# Mutating a minibinder against a Bacillales DUF4183 domain-containing protein

The target is a DUF4183 domain-containing protein from Bacillales.

Target sequence: MAGVKTLINTTTATLQITLYARAGSNPVNQGPALNVTLLPNQTLTVQYGSDANPFLNGIAVFTIANNDLYSKVQFVLARGSELDNVLNNNNVLVISKVLTDYLITGVVSPFFPS

Starting binder sequence: MLKLKDVRFKMRIEFEDGSIIDIEVRNGQLFIEAKNKKPSEELQNLKRRLAIDTTEEVEEIAKKQ

Folding the sequences together gives this model.
């Protein structure tokens, strides 16, 4: 089965999100990317990777809002890292804005697909 | 023989207009962030509040779905 994630944009900005799948079991091997546009306050459930590659290796967040540029990308380099747990042990990823930063928080929720 | 345990790298590029680029490798992760505004010192307190608020927010969103 491919991977499934629910993305929630709690910000007032339109976000360009990229989910990077893992190729195989080694996080240094990148799989295909999925590009998603999240409108303000939008919730989307997406599928990524493939039956053989159901894990994420990275996430990117990009926006320009009121001439405020923000771009962030994070990649997993080692299995079991904090980012690996955020991306692969939670069925929901919430994107929030705190002051000047966009933060990604993992949440386990029984009300969304796993 | 030397064996690699961890790689740590941190660099910030600051521009005169307050824009920044942060690059960090640590704990098995690569982080790159670019933005127009330098982080404030208030951020840690807001991050703690965010963790609590985020869980409640997901539950409220699920009720609307």

The structures and the effects of every mutation are inferred from computed predictions, not measured.

## 1. Lysine 35 to tyrosine

The predicted interaction with the target suffers when binder lysine 35 becomes tyrosine. Lys35, on the binder's third strand, lies against target Tyr70, hydrogen-bonds to Thr100 and forms a salt bridge with Asp101. Tyrosine cannot supply that positive charge, which may explain the loss, although the variant is placed too uncertainly to read its contacts. The starting sequence remains the working design.

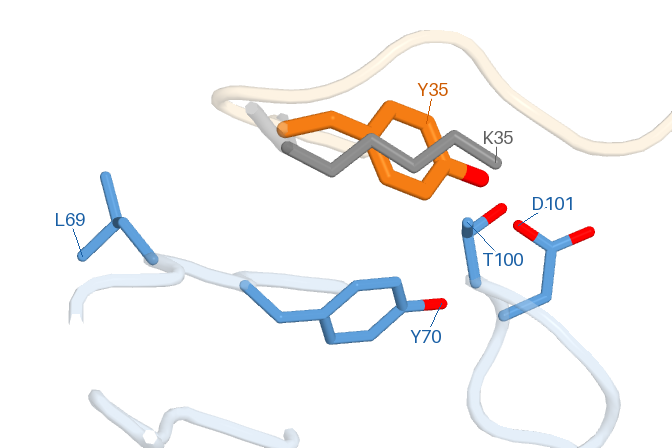
Lysine 35 to tyrosine, with the old side chain gray, the new one orange, and target Leu69, Tyr70, Thr100 and Asp101 blue. The close-ups each come from a single predicted structure, whose polar contacts are dashed; the text counts only contacts that most of the models share.

## 2. Glutamate 33 to tyrosine

Once glutamate 33 becomes tyrosine, the binder is expected to grip more loosely than the working design does. Glu33 sits near the like charge of target Asp101, but it also hydrogen-bonds to Tyr70 and rests against both that ring and Lys72. The variant has no reliable pose, so I can only infer that these contacts are worth more than relief from the repulsion.

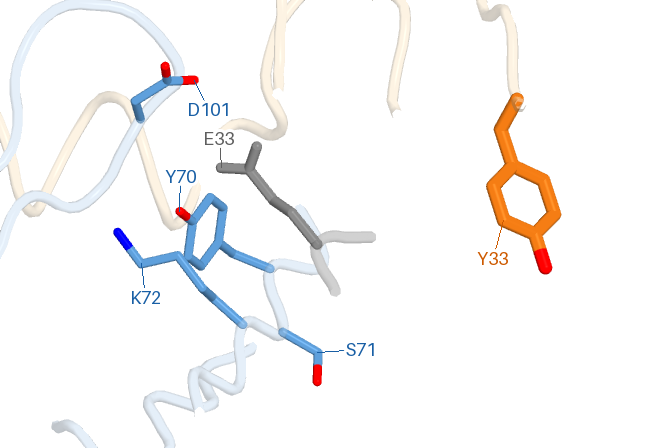
Glutamate 33 to tyrosine, overlaid on the earlier pose beside target Tyr70, Ser71, Lys72 and Asp101.

## 3. Leucine 30 to serine

For leucine 30 to serine, the verdict is worse predicted binding. Binder Leu30 pairs its backbone with target Phe75 and nestles against Phe75 and Leu77. Serine could make the same backbone bond, but is probably too small and polar to cover those hydrophobic side chains. No convincing placement emerges for this design.

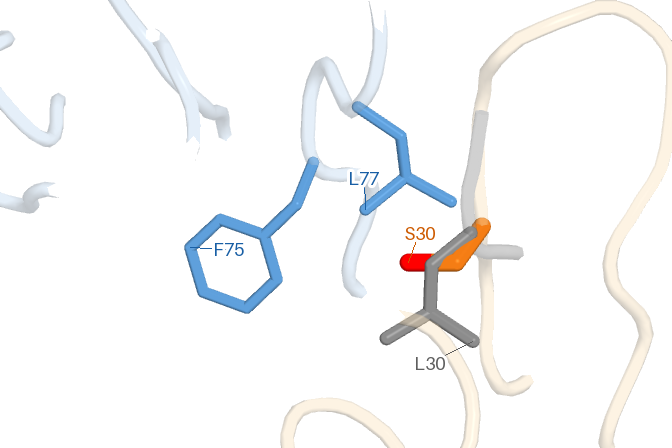
Leucine 30 to serine, with target Phe75 and Leu77.

## 4. Asparagine 27 to leucine and glycine 28 to glutamine

With asparagine 27 changed to leucine and glycine 28 to glutamine, the modelled interaction suffers. Both lie in the binder loop leading into the third strand. Asn27 only grazes target Ser81, whereas Gly28 makes backbone hydrogen bonds with Leu77 and Ala78. Those bonds may need a conformation that glycine adopts most easily, but the variant's pose is uncertain and neither mutation is tested alone.

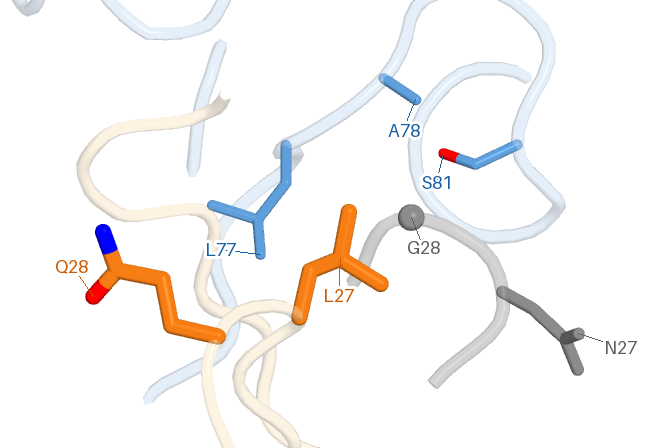
Asparagine 27 to leucine and glycine 28 to glutamine, overlaid on the earlier pose near target Leu77, Ala78 and Ser81.

## 5. Leucine 30 to isoleucine

Changing leucine 30 to isoleucine is predicted to loosen the binder's hold relative to the working design. Leucine fits against target Phe75 and Leu77, while its isomer yields no dependable complex. Size and hydrophobicity hardly change, so shape is the likely issue: isoleucine branches next to the backbone and may not reach the same surface.

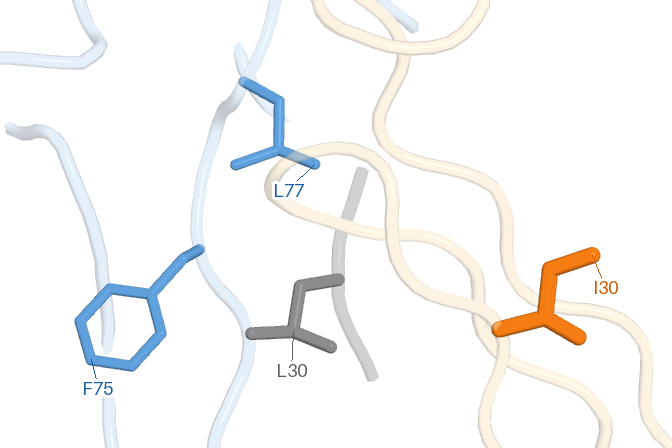
Leucine 30 to isoleucine, superposed on the earlier pose with target Phe75 and Leu77.

## 6. Threonine 55 to isoleucine

The verdict on threonine 55 to isoleucine is improved predicted binding. Thr55, on the binder's helix, has no consistent partner, whereas isoleucine meets target Val28 and Phe75. Replacing a hydroxyl with hydrocarbon plausibly suits this nonpolar patch.

The binder also shifts. Its Lys47 gains a hydrogen bond to target Ser71, while its Asn36 loses one to the backbone of target Asn67. Binder Lys37 and Leu43 come away from target Thr100 and Val98, respectively. This becomes the working design.

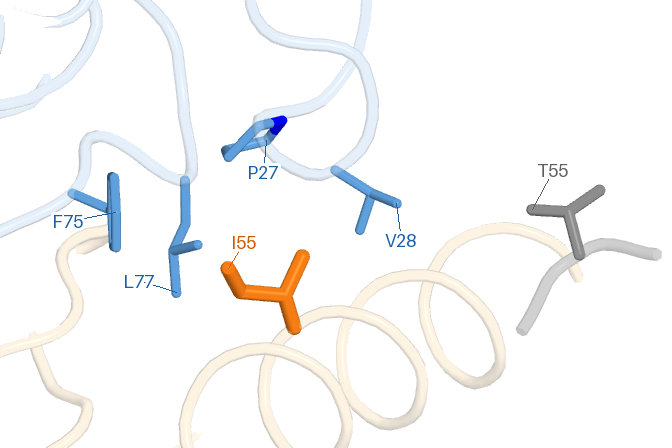
Threonine 55 to isoleucine, with the old binder laid onto the new pose beside target Pro27, Val28, Phe75 and Leu77.

## 7. Leucine 30 to valine

The computed interaction suffers badly when leucine 30 becomes valine. The fit against target Phe75 and Leu77 again gives way to an unresolved pose. Valine branches as isoleucine does and is shorter still. Taken with serine, these results suggest that the site needs leucine's reach and shape as well as its hydrophobicity.

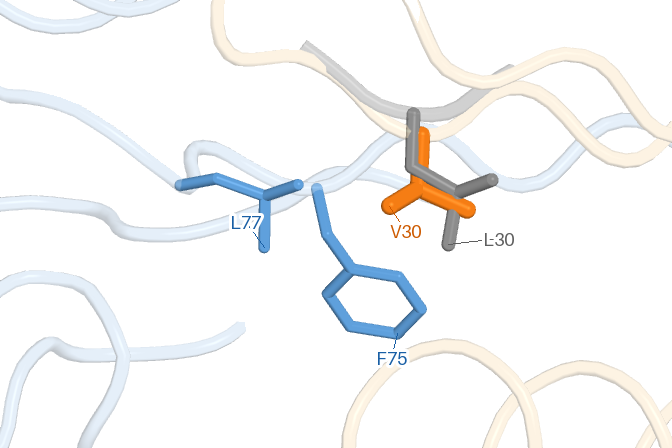
Leucine 30 to valine, beside target Phe75 and Leu77.

## 8. Valine 58 to serine

Once valine 58 becomes serine, the binder is expected to hold on far more loosely than the working design. This helix residue starts the run against target Ile8, Val107 and Phe112, but in the shifted pose it touches Leu77. A small polar side chain is presumably a poor partner for that leucine, though the variant offers no trustworthy structure to check.

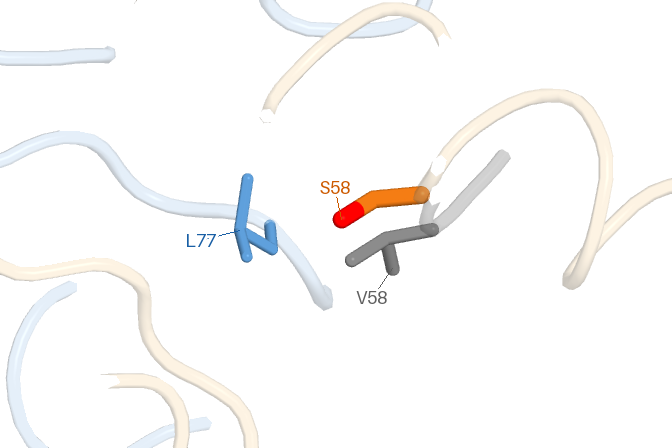
Valine 58 to serine, overlaid on the earlier pose next to target Leu77.

## 9. Alanine 34 to glycine and lysine 35 to aspartate

For alanine 34 to glycine with lysine 35 to aspartate, predicted binding is much worse. Binder Ala34 pairs with the backbone of target Ser71, and binder Lys35 engages target Tyr70, Thr100 and Asp101. Glycine may loosen the strand, and aspartate would turn a salt bridge into a meeting of like charges. Either could be responsible, and the new contacts cannot be assigned with confidence.

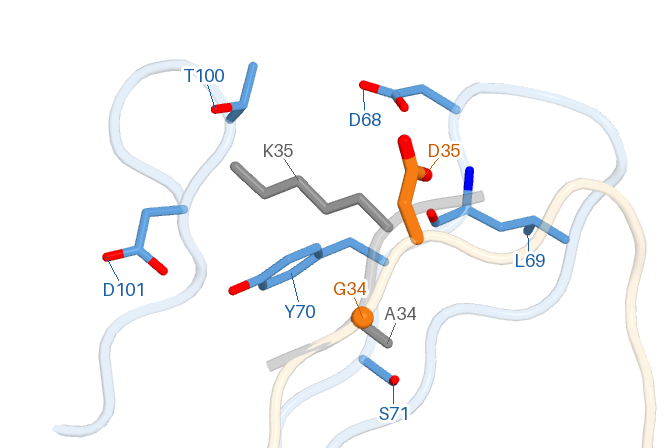
Alanine 34 to glycine and lysine 35 to aspartate, with target Asp68 through Ser71, Thr100 and Asp101.

## 10. Asparagine 36 to glutamine

The predicted interaction benefits from changing asparagine 36 to glutamine. At this end of the binder's third strand, both residues pair with the backbone of target Leu69 and lean against that residue. Glutamine keeps the amide and adds a methylene, but the unchanged contacts do not explain the gain. Gln36 joins Ile55 in the working design.

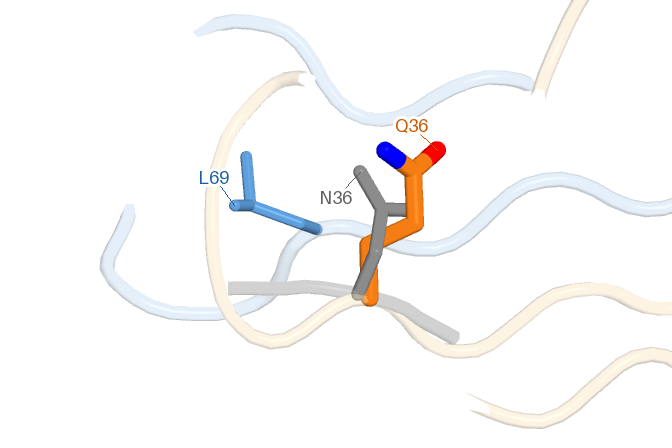
Asparagine 36 to glutamine, beside target Leu69.

## 11. Glutamate 16 to aspartate and glutamine 29 to arginine

With glutamate 16 changed to aspartate and glutamine 29 to arginine, the binder is predicted to grip more tightly than the working design. Loop position 16 makes no lasting target contact in either form. On the third strand, Gln29 hydrogen-bonds to the backbone of target Leu83; the longer arginine bonds to Gln74 instead, while still lying against Leu83. Binder Val25 also picks up target Leu77.

Location makes arginine the more obvious candidate, but the two effects are not separated. Both mutations are carried forward.

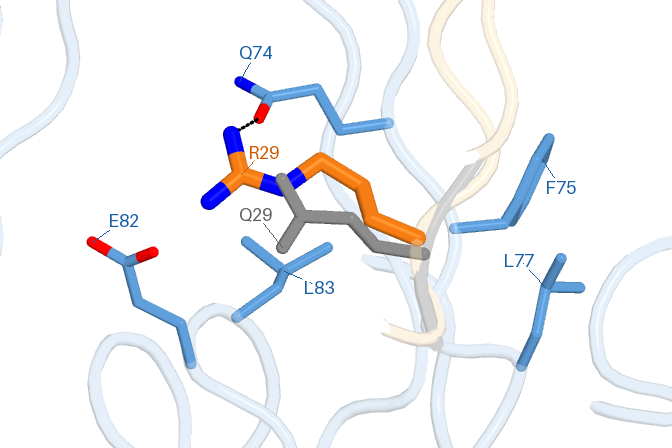
Glutamine 29 to arginine, among target Gln74, Phe75, Leu77, Glu82 and Leu83.

## 12. Phenylalanine 31 to valine and lysine 35 to arginine

Predicted binding holds steady for phenylalanine 31 to valine with lysine 35 to arginine. Valine keeps the ring's contacts with target Lys72 and Gln74. Binder Lys35 by now touches only target Tyr70; arginine retains that, reaches Thr100 and hydrogen-bonds to its backbone. Binder Leu4, Glu33 and Glu59 also gain contacts with target Ala78, Lys72 and Val28, respectively. These additions bring no net advantage, and neither mutation is kept.

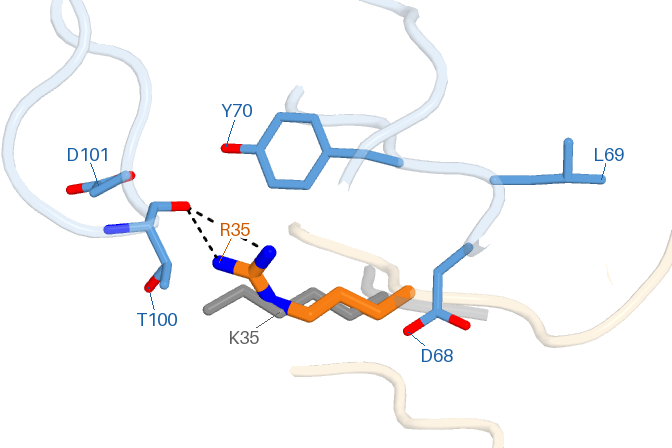
Lysine 35 to arginine, with target Asp68, Leu69, Tyr70, Thr100 and Asp101.

## 13. Glutamine 36 to asparagine

The modelled interaction suffers when glutamine 36 reverts to asparagine. Both keep the backbone bond with target Leu69, and asparagine even adds packing there that glutamine now lacks. The contacts again fail to explain the preference, but it agrees with design 10 in a different sequence background. Gln36 stays.

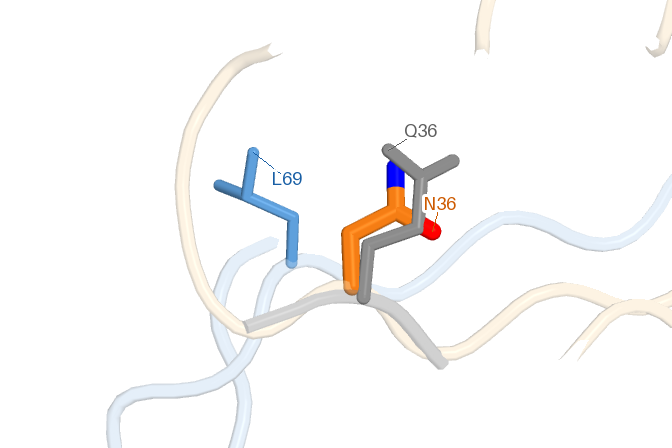
Glutamine 36 to asparagine, next to target Leu69.

## 14. Alanine 62 to lysine

Once alanine 62 becomes lysine, the expected grip is far looser than the working design's. Ala62, late in the binder's helix, has no stable target contact at this stage. Lysine reaches out to hydrogen-bond with the backbone of target Leu77, while binder Val25 loses its contact with that same residue. My reading is that a long, charged side chain may disturb the hydrophobic packing here by more than a hydrogen bond can repay.

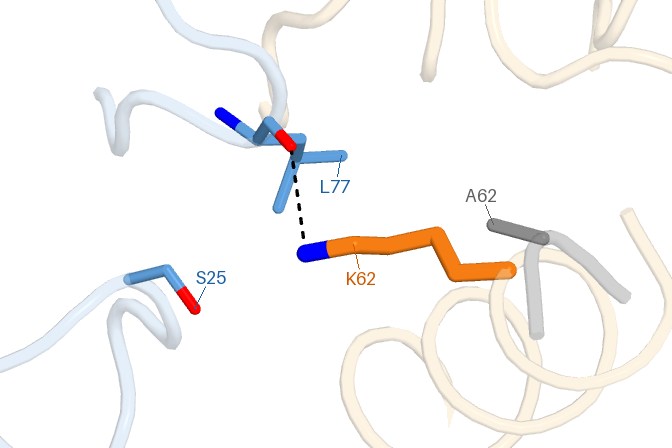
Alanine 62 to lysine, with target Ser25 and Leu77.

## 15. Phenylalanine 31 to valine and alanine 62 to lysine

The verdict on phenylalanine 31 to valine with alanine 62 to lysine is much worse predicted binding. Val31 preserves the contacts with target Lys72 and Gln74, binder Glu33 gains one with Lys72, and Lys62 finds no regular partner. Nothing there accounts for the drop. Lysine is the likely cause, since it is so costly alone, though its harm apparently does not depend on the bond to target Leu77.

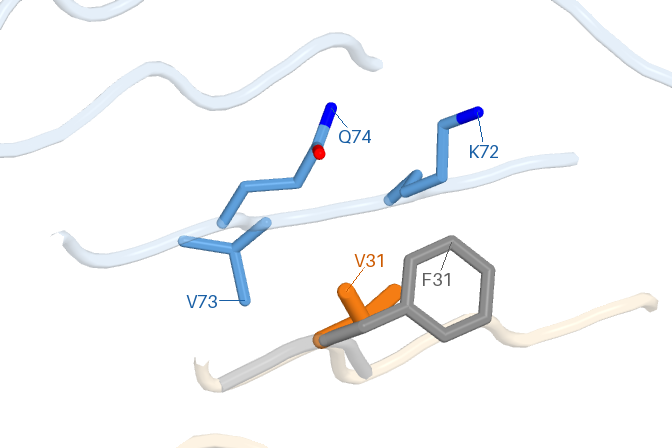
Phenylalanine 31 to valine, against target Lys72, Val73 and Gln74.

## 16. Phenylalanine 31 to alanine and isoleucine 55 to valine

The computed interaction benefits when phenylalanine 31 becomes alanine and isoleucine 55 becomes valine. Where the ring lies across target Lys72 and Gln74, alanine merely brushes Val73 and Gln74, and binder Glu33 now settles against Lys72. On the helix, Ile55 has come to rest on target Pro27, whereas valine meets Val28.

Smaller side chains may let the binder seat more comfortably, but neither mutation can be credited alone. Both enter the working design.

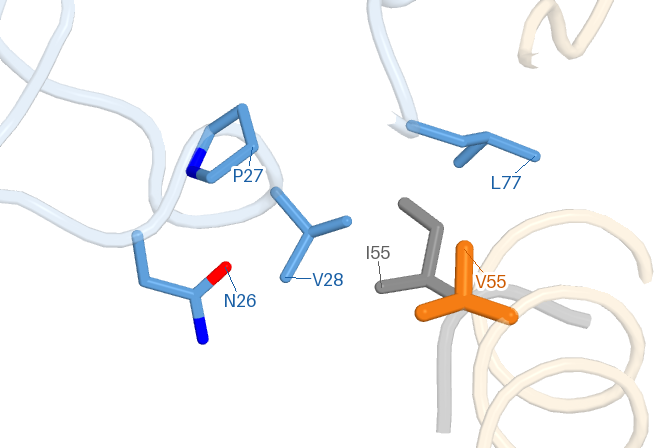
Isoleucine 55 to valine, near target Asn26, Pro27, Val28 and Leu77.

## 17. Alanine 31 to leucine and lysine 47 to glycine

With alanine 31 changed to leucine and lysine 47 to glycine, the binder is predicted to grip far more loosely than the working design. Leucine adds bulk where alanine skims target Val73 and Gln74. Glycine removes the side chain that hydrogen-bonds to target Ser71 and may also destabilize the binder's helix. Position 31 accommodates phenylalanine in earlier designs, so I suspect the glycine, but the pose is uncertain and the effects are not isolated. Neither mutation is retained.

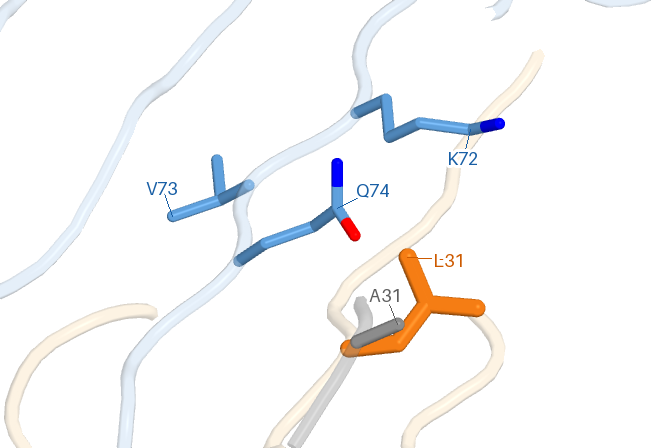
Alanine 31 to leucine, beside target Lys72, Val73 and Gln74.

## The final design

Design 16 is the best overall, with a confidently modelled interface and far better predicted binding than the start. Its net mutations are glutamate 16 to aspartate, glutamine 29 to arginine, phenylalanine 31 to alanine, asparagine 36 to glutamine and threonine 55 to valine.

Final binder sequence: MLKLKDVRFKMRIEFDDGSIIDIEVRNGRLAIEAKQKKPSEELQNLKRRLAIDTVEEVEEIAKKQ

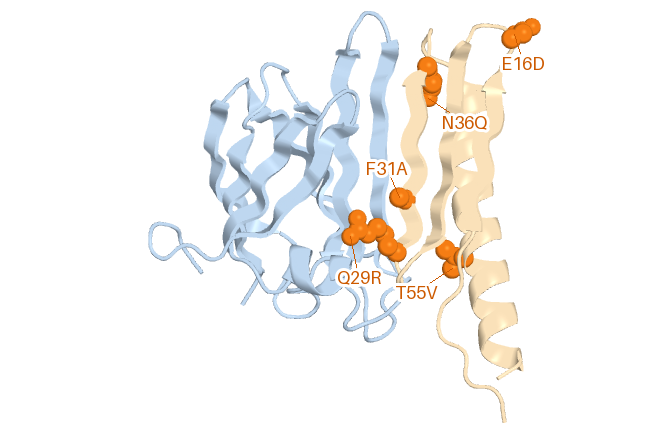
The final complex, with the target pale blue, the binder pale orange and the side chains that differ from the start as orange spheres.

## What this target wants from a binder

The predictions favor a binder that pairs a strand with the target's own. Binder residues 28, 30, 32, 34 and 36 form an antiparallel ladder of backbone hydrogen bonds running from target Ala78 to Leu69.

Hydrophobic side chains support that ladder. Leucine is preferred at binder position 30, against target Phe75 and Leu77, while binder Val25, Ile32 and Pro39 cover target Leu77, Val73 and Leu69, respectively. On the helix, the predictions favor isoleucine or valine at 55, near target Val28, and keeping valine at 58.

Polar contacts complete the modelled interface: binder Arg29 with target Gln74, Glu33 with Tyr70, Lys35 with Thr100, Lys37 with Asp68 and Lys47 with Ser71. Position 35 appears to suit a long, positively charged side chain. Glutamine is favored over asparagine at 36 for reasons the contacts do not reveal, and position 31 needs no aromatic ring.

The predictions argue against serine, isoleucine or valine at 30, tyrosine at 33 or 35, serine at 58 and lysine at 62. More tentatively, because these mutations come only in pairs, they also discourage altering the Asn27–Gly28 loop, placing aspartate at 35, or introducing glycine at 34 in the strand or 47 in the helix.